# Side-chain swaps in a minibinder against a bacterial EthD domain-containing protein

Target sequence: MIKTVTLLAKRDDWTREEFLKYWREVHGPLAIDVKNILRYVQSECLDNIVRQDIVEMDIAIDGVAEVWYESEEAMREARVSPEGQRLLADGAKFIGRARTVVVREDEFIALRIP

Starting binder, 73 residues: SRARTLAEQDDLFEAMLAEFGKRKGEPNFEQNVRAFAERRVRELGLDPNYPATARQIEALVTVIVAPDQLPLV

Modelled complex:
Amino acid sequence: MIKTVTLLAKRDDWTREEFLKYWREVHGPLAIDVKNILRYVQSECLDNIVRQDIVEMDIAIDGVAEVWYESEEAMREARVSPEGQRLLADGAKFIGRARTVVVREDEFIALRIP
Amino acid sequence: SRARTLAEQDDLFEAMLAEFGKRKGEPNFEQNVRAFAERRVRELGLDPNYPATARQIEALVTVIVAPDQLPLV
């Protein structure tokens, strides 16, 4: 299983509300159509917490997108599908800046339910 | 007010996908995709050689030509 994590910033000329609404209501439904995506999570950034003893990344972000795939091949197939291509093209409408990393998860704690 | 981008021209990308979506591998594929996009941009009254416009054309061309190099978000 592999995952991508994308840090997203809105366009300079969009409001935060426009960005979040478009992402949730327009972009997100397009992702539902992409086969091979096992899980897709949009995370709204609620706060920015600073540690004075660690140098910050010089990146302002508005959201985090997480996409899970079974394998690297499944991820490639998703990207080249027509539905994937539509999702790729749609991203440029509302995203001003982004950084994406491909990660492997090492789960130390499974979900704890209170 | 805010700047309009080529991505906000909904008909442009769909026209590119309809024309080229099943033609990967033909001779001069990338050049043909680019030429198509540039022609459509001129029909919109825009200059495909203007730097910001040219960057946006290349972004759309990449989605058609090499989508496997781009992350879904």

The site centres on a helical stretch of the target, Arg76 to Phe94. The binder's first helix lies against target Gln85, Arg86, Ala89 and Lys93, and its third helix meets Gln85 and Leu88. Its C-terminal tail runs past target Arg79 and reaches strand residues Thr6, Leu8 and Tyr40.

Every structure here, and every gain, loss or lack of effect, is a computational estimate rather than a measurement. Each mutant is built on the running best and compared with it.

## L6F and V73M

Binder Leu6, in the first helix, has no stable target contact. The terminal Val73 touches target Thr6 and Leu8, with a backbone hydrogen bond to Tyr40. The pair of swaps is predicted to be beneficial and becomes the running best.

Phe6 rests against target Trp14, Tyr22 and Lys93. Met73 keeps valine's contacts, reaches target Ile95 and Ala98, and adds a backbone hydrogen bond to Trp23. Both larger side chains plausibly cover more nonpolar surface, though their contributions can't be separated.

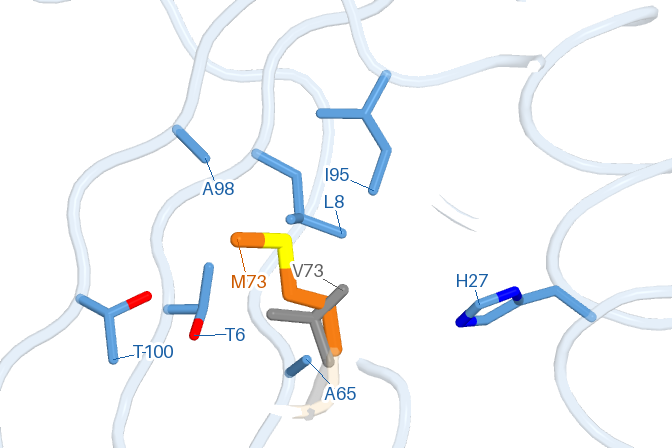
V73M near target Thr6, Leu8, Ile95 and Ala98, with the old side chain gray, the new one orange and target residues blue. In every panel, a dashed line is a polar contact in that particular model; the text counts only contacts that most of the models share.

## D68E

In the running best, the tail's Asp68 makes a backbone hydrogen bond to target Arg79. The calculation favors the swap, and it carries forward. Glu68 keeps that bond and also lies against target Arg76, probably because the extra methylene extends its reach.

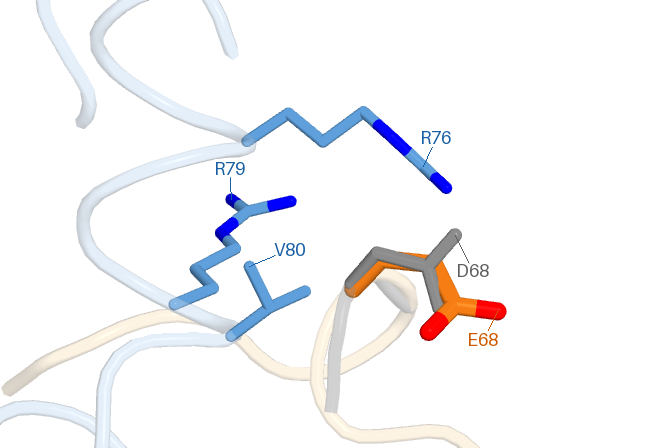
D68E with target Arg76, Arg79 and Val80.

## V63A and I64L

In the third helix, Val63 contacts target Gln85 and Leu88, with a backbone hydrogen bond to Gln85, which Ile64 only grazes. This mutant is predicted to be severely damaging and is dropped. No reliable bound structure emerges. Alanine may leave a gap against target Leu88, but I64L could also be responsible.

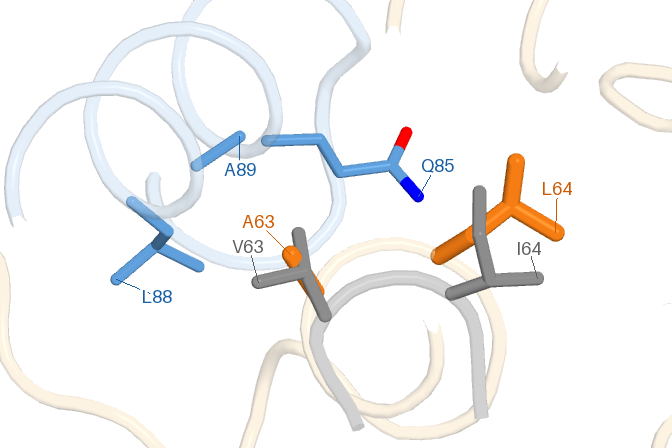
V63A and I64L with target Gln85, Leu88 and Ala89.

## D10N

Asp10, in the first helix, forms a salt bridge with target Lys93 but also sits near the like-charged target Asp90. The swap is disfavored by the calculation and set aside. Asn10 offers Lys93 only a hydrogen bond, and binder Gln9 loses its bond to the target Ala89 backbone. The salt bridge seems worth more than relief from the nearby repulsion.

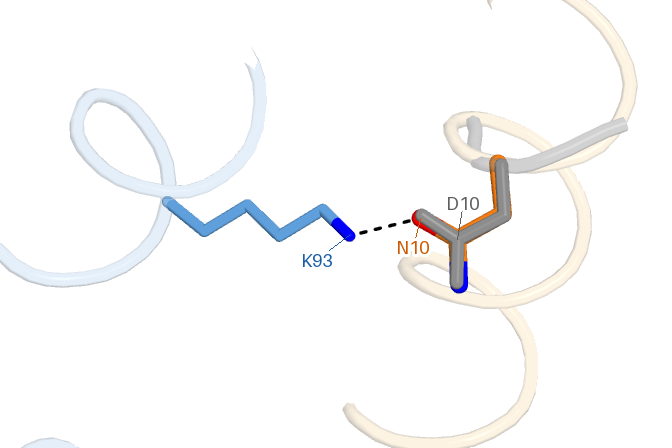
D10N beside target Lys93.

## F6Y and E68S

Binder Phe6 touches target Trp14, Tyr22 and Lys93, while Glu68 engages Arg76 and Arg79. The combination is predicted to be strongly deleterious, so the running best stands.

Tyr6 keeps the ring's contacts and adds a hydrogen bond to the target Lys93 backbone. Ser68 retains the Arg79 bond but loses Arg76. That loss, the missing negative charge or the cost of burying a hydroxyl could each contribute.

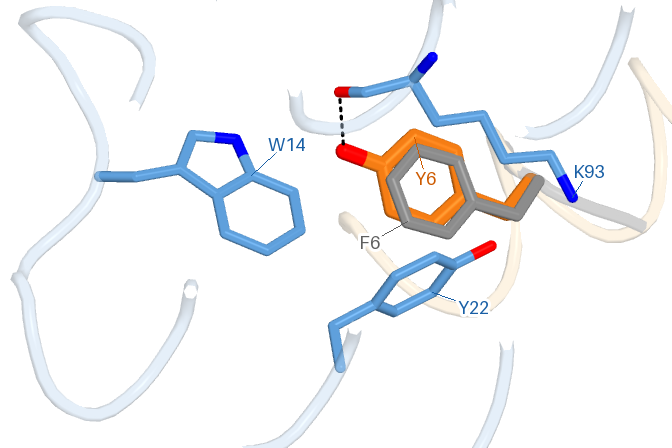
F6Y with target Trp14, Tyr22 and Lys93.

## F13L, E14D and L17M

These first-helix residues surround target Arg86. Phe13 also covers target Gln85 and Ala89, Glu14 supplies a salt bridge, and Leu17 also touches Pro82. The calculation heavily disfavors the mutant, which is discarded.

Leu13 loses Gln85, Asp14 keeps the salt bridge without the packing, and Met17 touches only Pro82. Thinner coverage of the target helix is the likely cost.

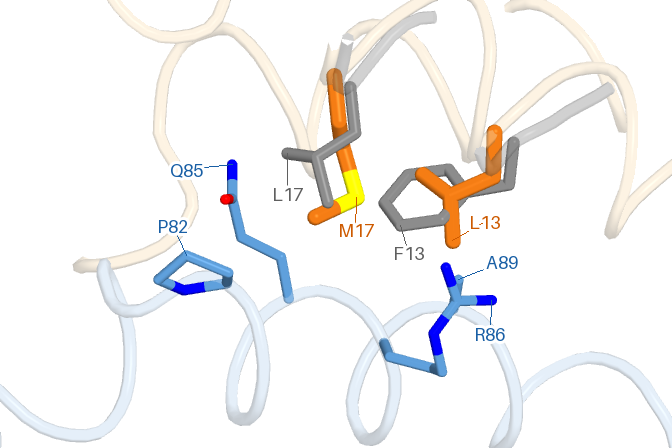
F13L and L17M with target Pro82, Gln85, Arg86 and Ala89.

## D10Q and M73W

Binder Asp10 pairs with target Lys93, and Met73 nestles among target Thr6, Leu8, Ile95 and Ala98. The swaps are predicted to be very damaging and aren't kept. The binder's placement becomes uncertain. Glutamine can't form the salt bridge, and a rigid indole may not fit where flexible methionine does.

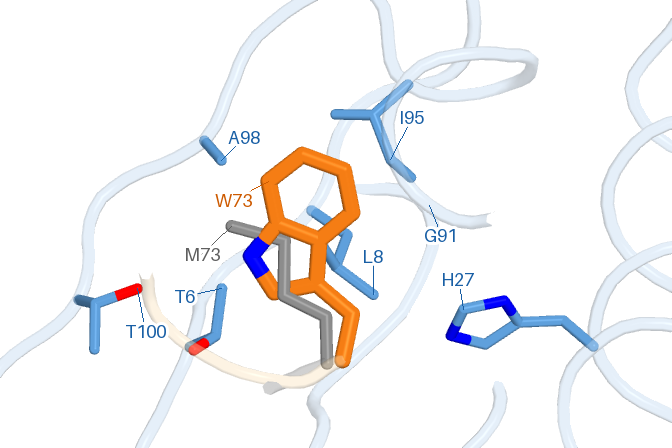
M73W with target Thr6, Leu8, His27, Ile95 and Ala98.

## R4M, K22D and Q31E

Binder Arg4 and Lys22 sit in loops and Gln31 in the second helix, none in sustained contact with the target. Together the swaps are predicted to be advantageous, giving a new running best.

The new residues make no lasting target contact either. Binder Leu17 gains target Gln85, while binder Arg2 loses Trp14 and its salt bridge with Glu18, and binder Gln9 loses its bond to Ala89. These contacts don't explain the gain. The binder's more negative charge might suit a site rich in arginine and lysine.

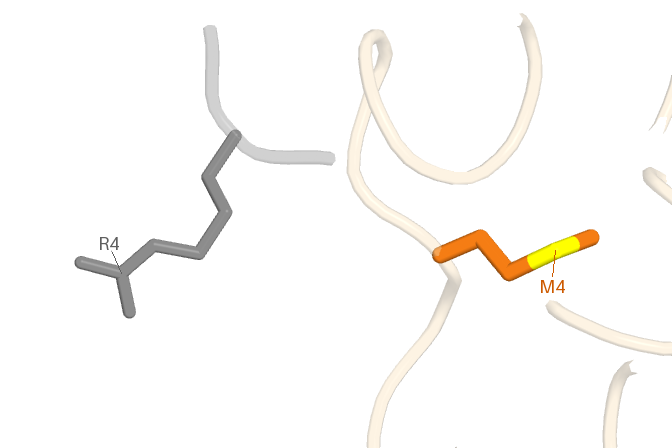
R4M, with the old binder laid onto the new pose and no target residue close enough to draw.

## D10E, P67R and L72I

Binder Asp10 pairs with target Lys93. In the tail, Pro67 touches target Val80 and Gln85, and Leu72 sits against Gly84, Leu87 and Leu88. This set is sharply disfavored by the calculation and left behind. There is no trustworthy complex to inspect. Arginine near target Arg79, or a β-branched residue in leucine's niche, could be at fault.

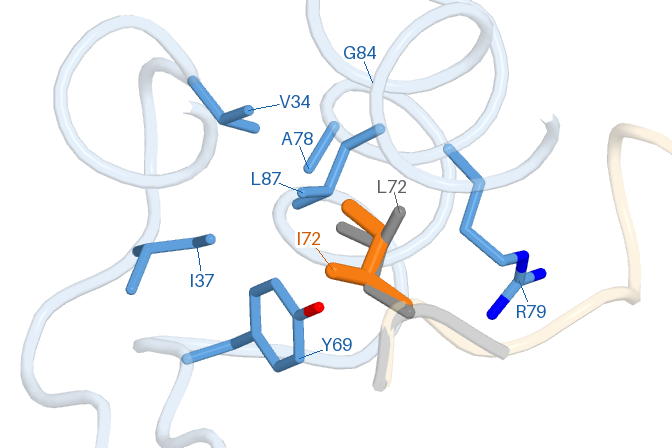
L72I with target Ile37, Arg79, Gly84 and Leu87.

## F13V, V63L and P67D

Binder Phe13, Val63 and Pro67 all meet target Gln85, and they also touch Ala89, Leu88 and Val80, respectively. The mutant is predicted to be highly deleterious and goes no further. It finds no convincing binding mode, perhaps because three side chains around one target residue change shape at once.

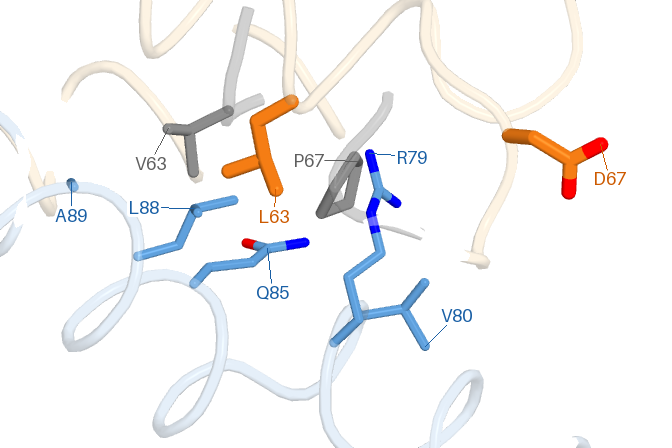
V63L and P67D with target Val80, Gln85, Leu88 and Ala89.

## F13W

Binder Phe13 spans target Gln85, Arg86 and Ala89. Tryptophan here is predicted to be deleterious, so phenylalanine stays.

Trp13 touches the same residues, and there are small gains elsewhere, including binder Phe6 reaching target Phe94. However, binder Glu14 and Leu17 stop packing against Arg86, and Leu17 also loses Gln85. The larger ring probably pushes its neighbours off the target.

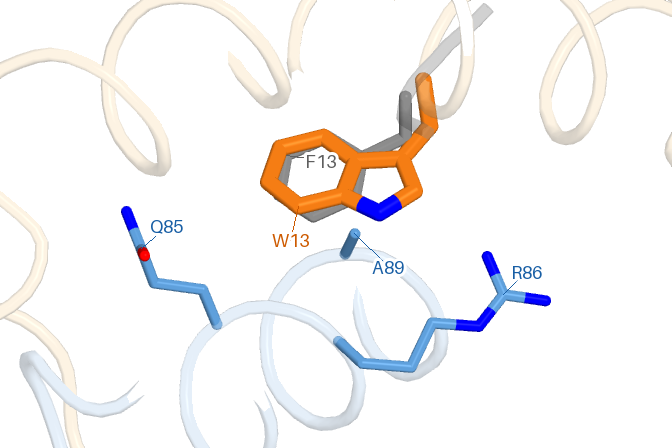
F13W with target Gln85, Arg86 and Ala89.

## D11A

Asp11 lies in the first helix with no persistent target contact. The swap is predicted to be neutral and isn't adopted. Ala11 likewise stays clear of the target, suggesting that this side chain contributes little.

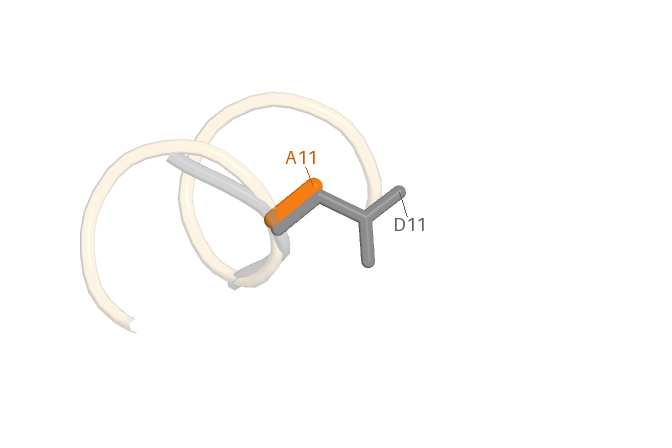
D11A, with no target residue near enough to draw.

## F6S and F13Y

Binder Phe6 lies against target Trp14, Tyr22 and Lys93, and Phe13 against Gln85, Arg86 and Ala89. The calculation strongly disfavors this pair, and both phenylalanines remain. The modelled arrangement is too uncertain to read. Serine gives up a whole aromatic ring, while tyrosine's hydroxyl may crowd a close fit.

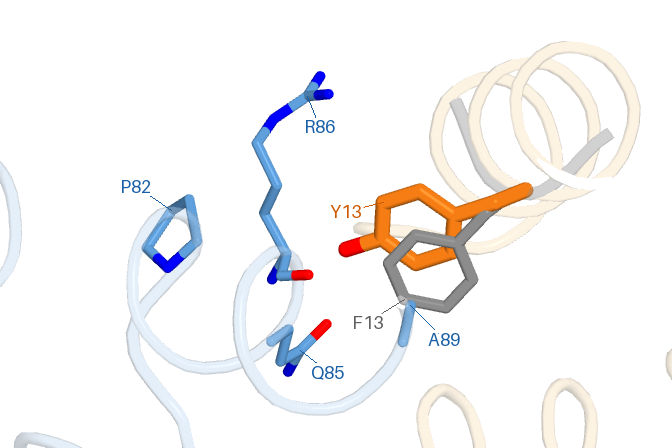
F13Y with target Pro82, Gln85, Arg86 and Ala89.

## P67M, L70M and P71I

In the tail, Pro67 touches target Val80 and Gln85, and Pro71 touches Thr100. Leu70 contacts target Leu88 and makes a backbone hydrogen bond to Arg79. These swaps are predicted to be badly damaging and are dropped. No dependable pose results, possibly because removing both prolines loosens the tail.

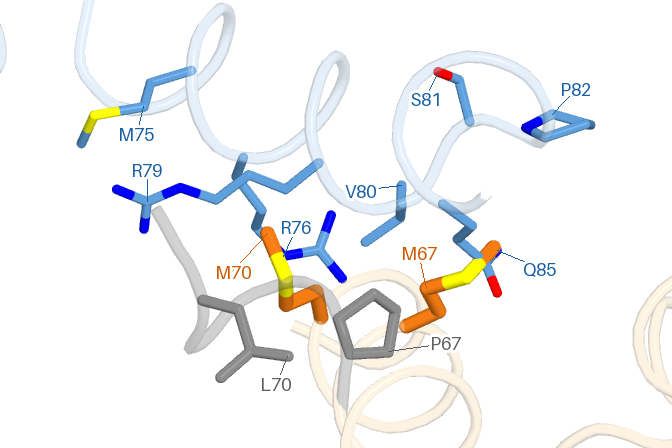
P67M and L70M, laid onto the earlier design's pose, with target Arg76, Arg79, Val80 and Gln85.

## F13E, I64Y and E68P

Binder Phe13 covers the target helix around Arg86, Ile64 skims Gln85, and Glu68 now contributes just its backbone hydrogen bond to Arg79. The mutant is heavily disfavored by the calculation, leaving the running best unchanged. Its position on the target is unresolved. Glutamate replaces a packing ring with a charge, and proline may distort the backbone near target Arg79.

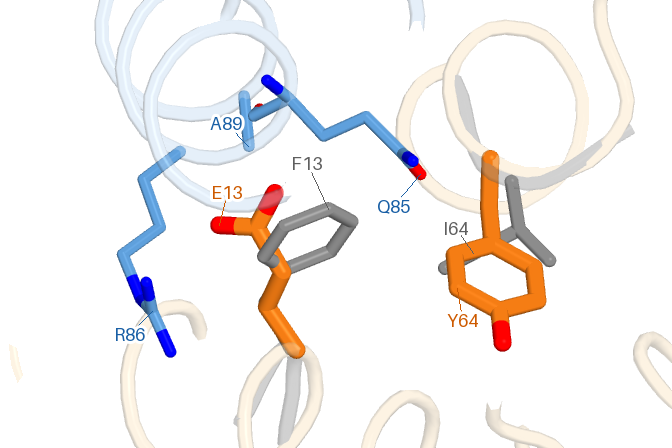
F13E and I64Y, laid onto the earlier design's pose, with target Gln85, Arg86 and Ala89.

## Q9M, L72P and M73Q

Binder Gln9 touches target Lys93, Leu72 meets Gly84, Leu87 and Leu88, and Met73 reaches from Thr6 and Leu8 to Ile95 and Ala98. The trio is predicted to be strongly deleterious and isn't retained.

Met9 still touches Lys93, but Pro72 loses Gly84. Gln73 keeps the backbone hydrogen bonds yet loses Ala98. Despite added contacts at binder Val63 and Pro67, a shallower, more polar tail end probably fits less well.

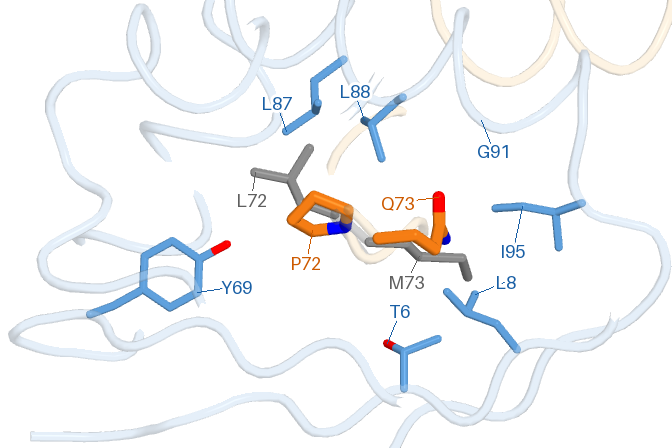
M73Q and L72P with target Thr6, Leu8, Leu87, Leu88 and Ile95.

## The best design and what this target wants

The best design carries R4M, L6F, K22D, Q31E, D68E and V73M. The calculation favors it by a wide margin over the start and places its interface with confidence.

Final sequence: SRAMTFAEQDDLFEAMLAEFGDRKGEPNFEENVRAFAERRVRELGLDPNYPATARQIEALVTVIVAPEQLPLM

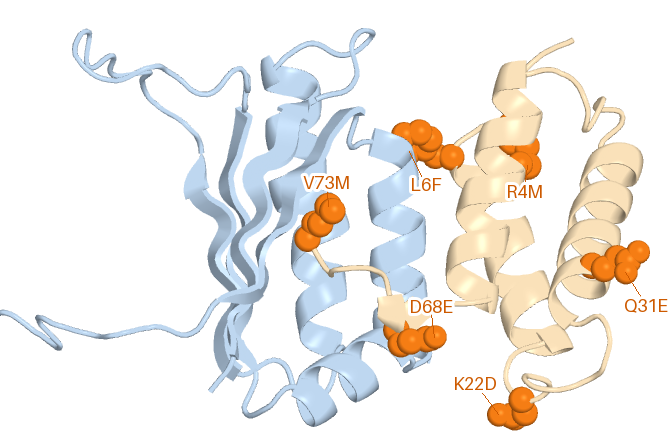
The final complex, with the target pale blue, the binder pale orange and side chains that differ from the start as orange spheres.

On the binder's first helix, the predictions favor phenylalanine at 6, against target Trp14 and Tyr22, and at 13, across Gln85, Arg86 and Ala89. They favor acidic residues facing the target's positive charges, with Asp10 at Lys93 and Glu14 at Arg86, backed by packing from Leu17.

Further along, the favored binder keeps compact Val63 against target Leu88, prolines at 67 and 71, and glutamate rather than aspartate at 68. The tail ends in flexible, nonpolar side chains, Leu72 and Met73, with backbone hydrogen bonds at 68, 70 and 73.

The clearest things to avoid are neutralizing Asp10 and enlarging Phe13, since single swaps isolate both. The predictions also disfavor mutants that trim the packing around target Arg86 and Leu88, remove tail prolines, or make position 73 bulky or polar, though those lessons rest on combined swaps.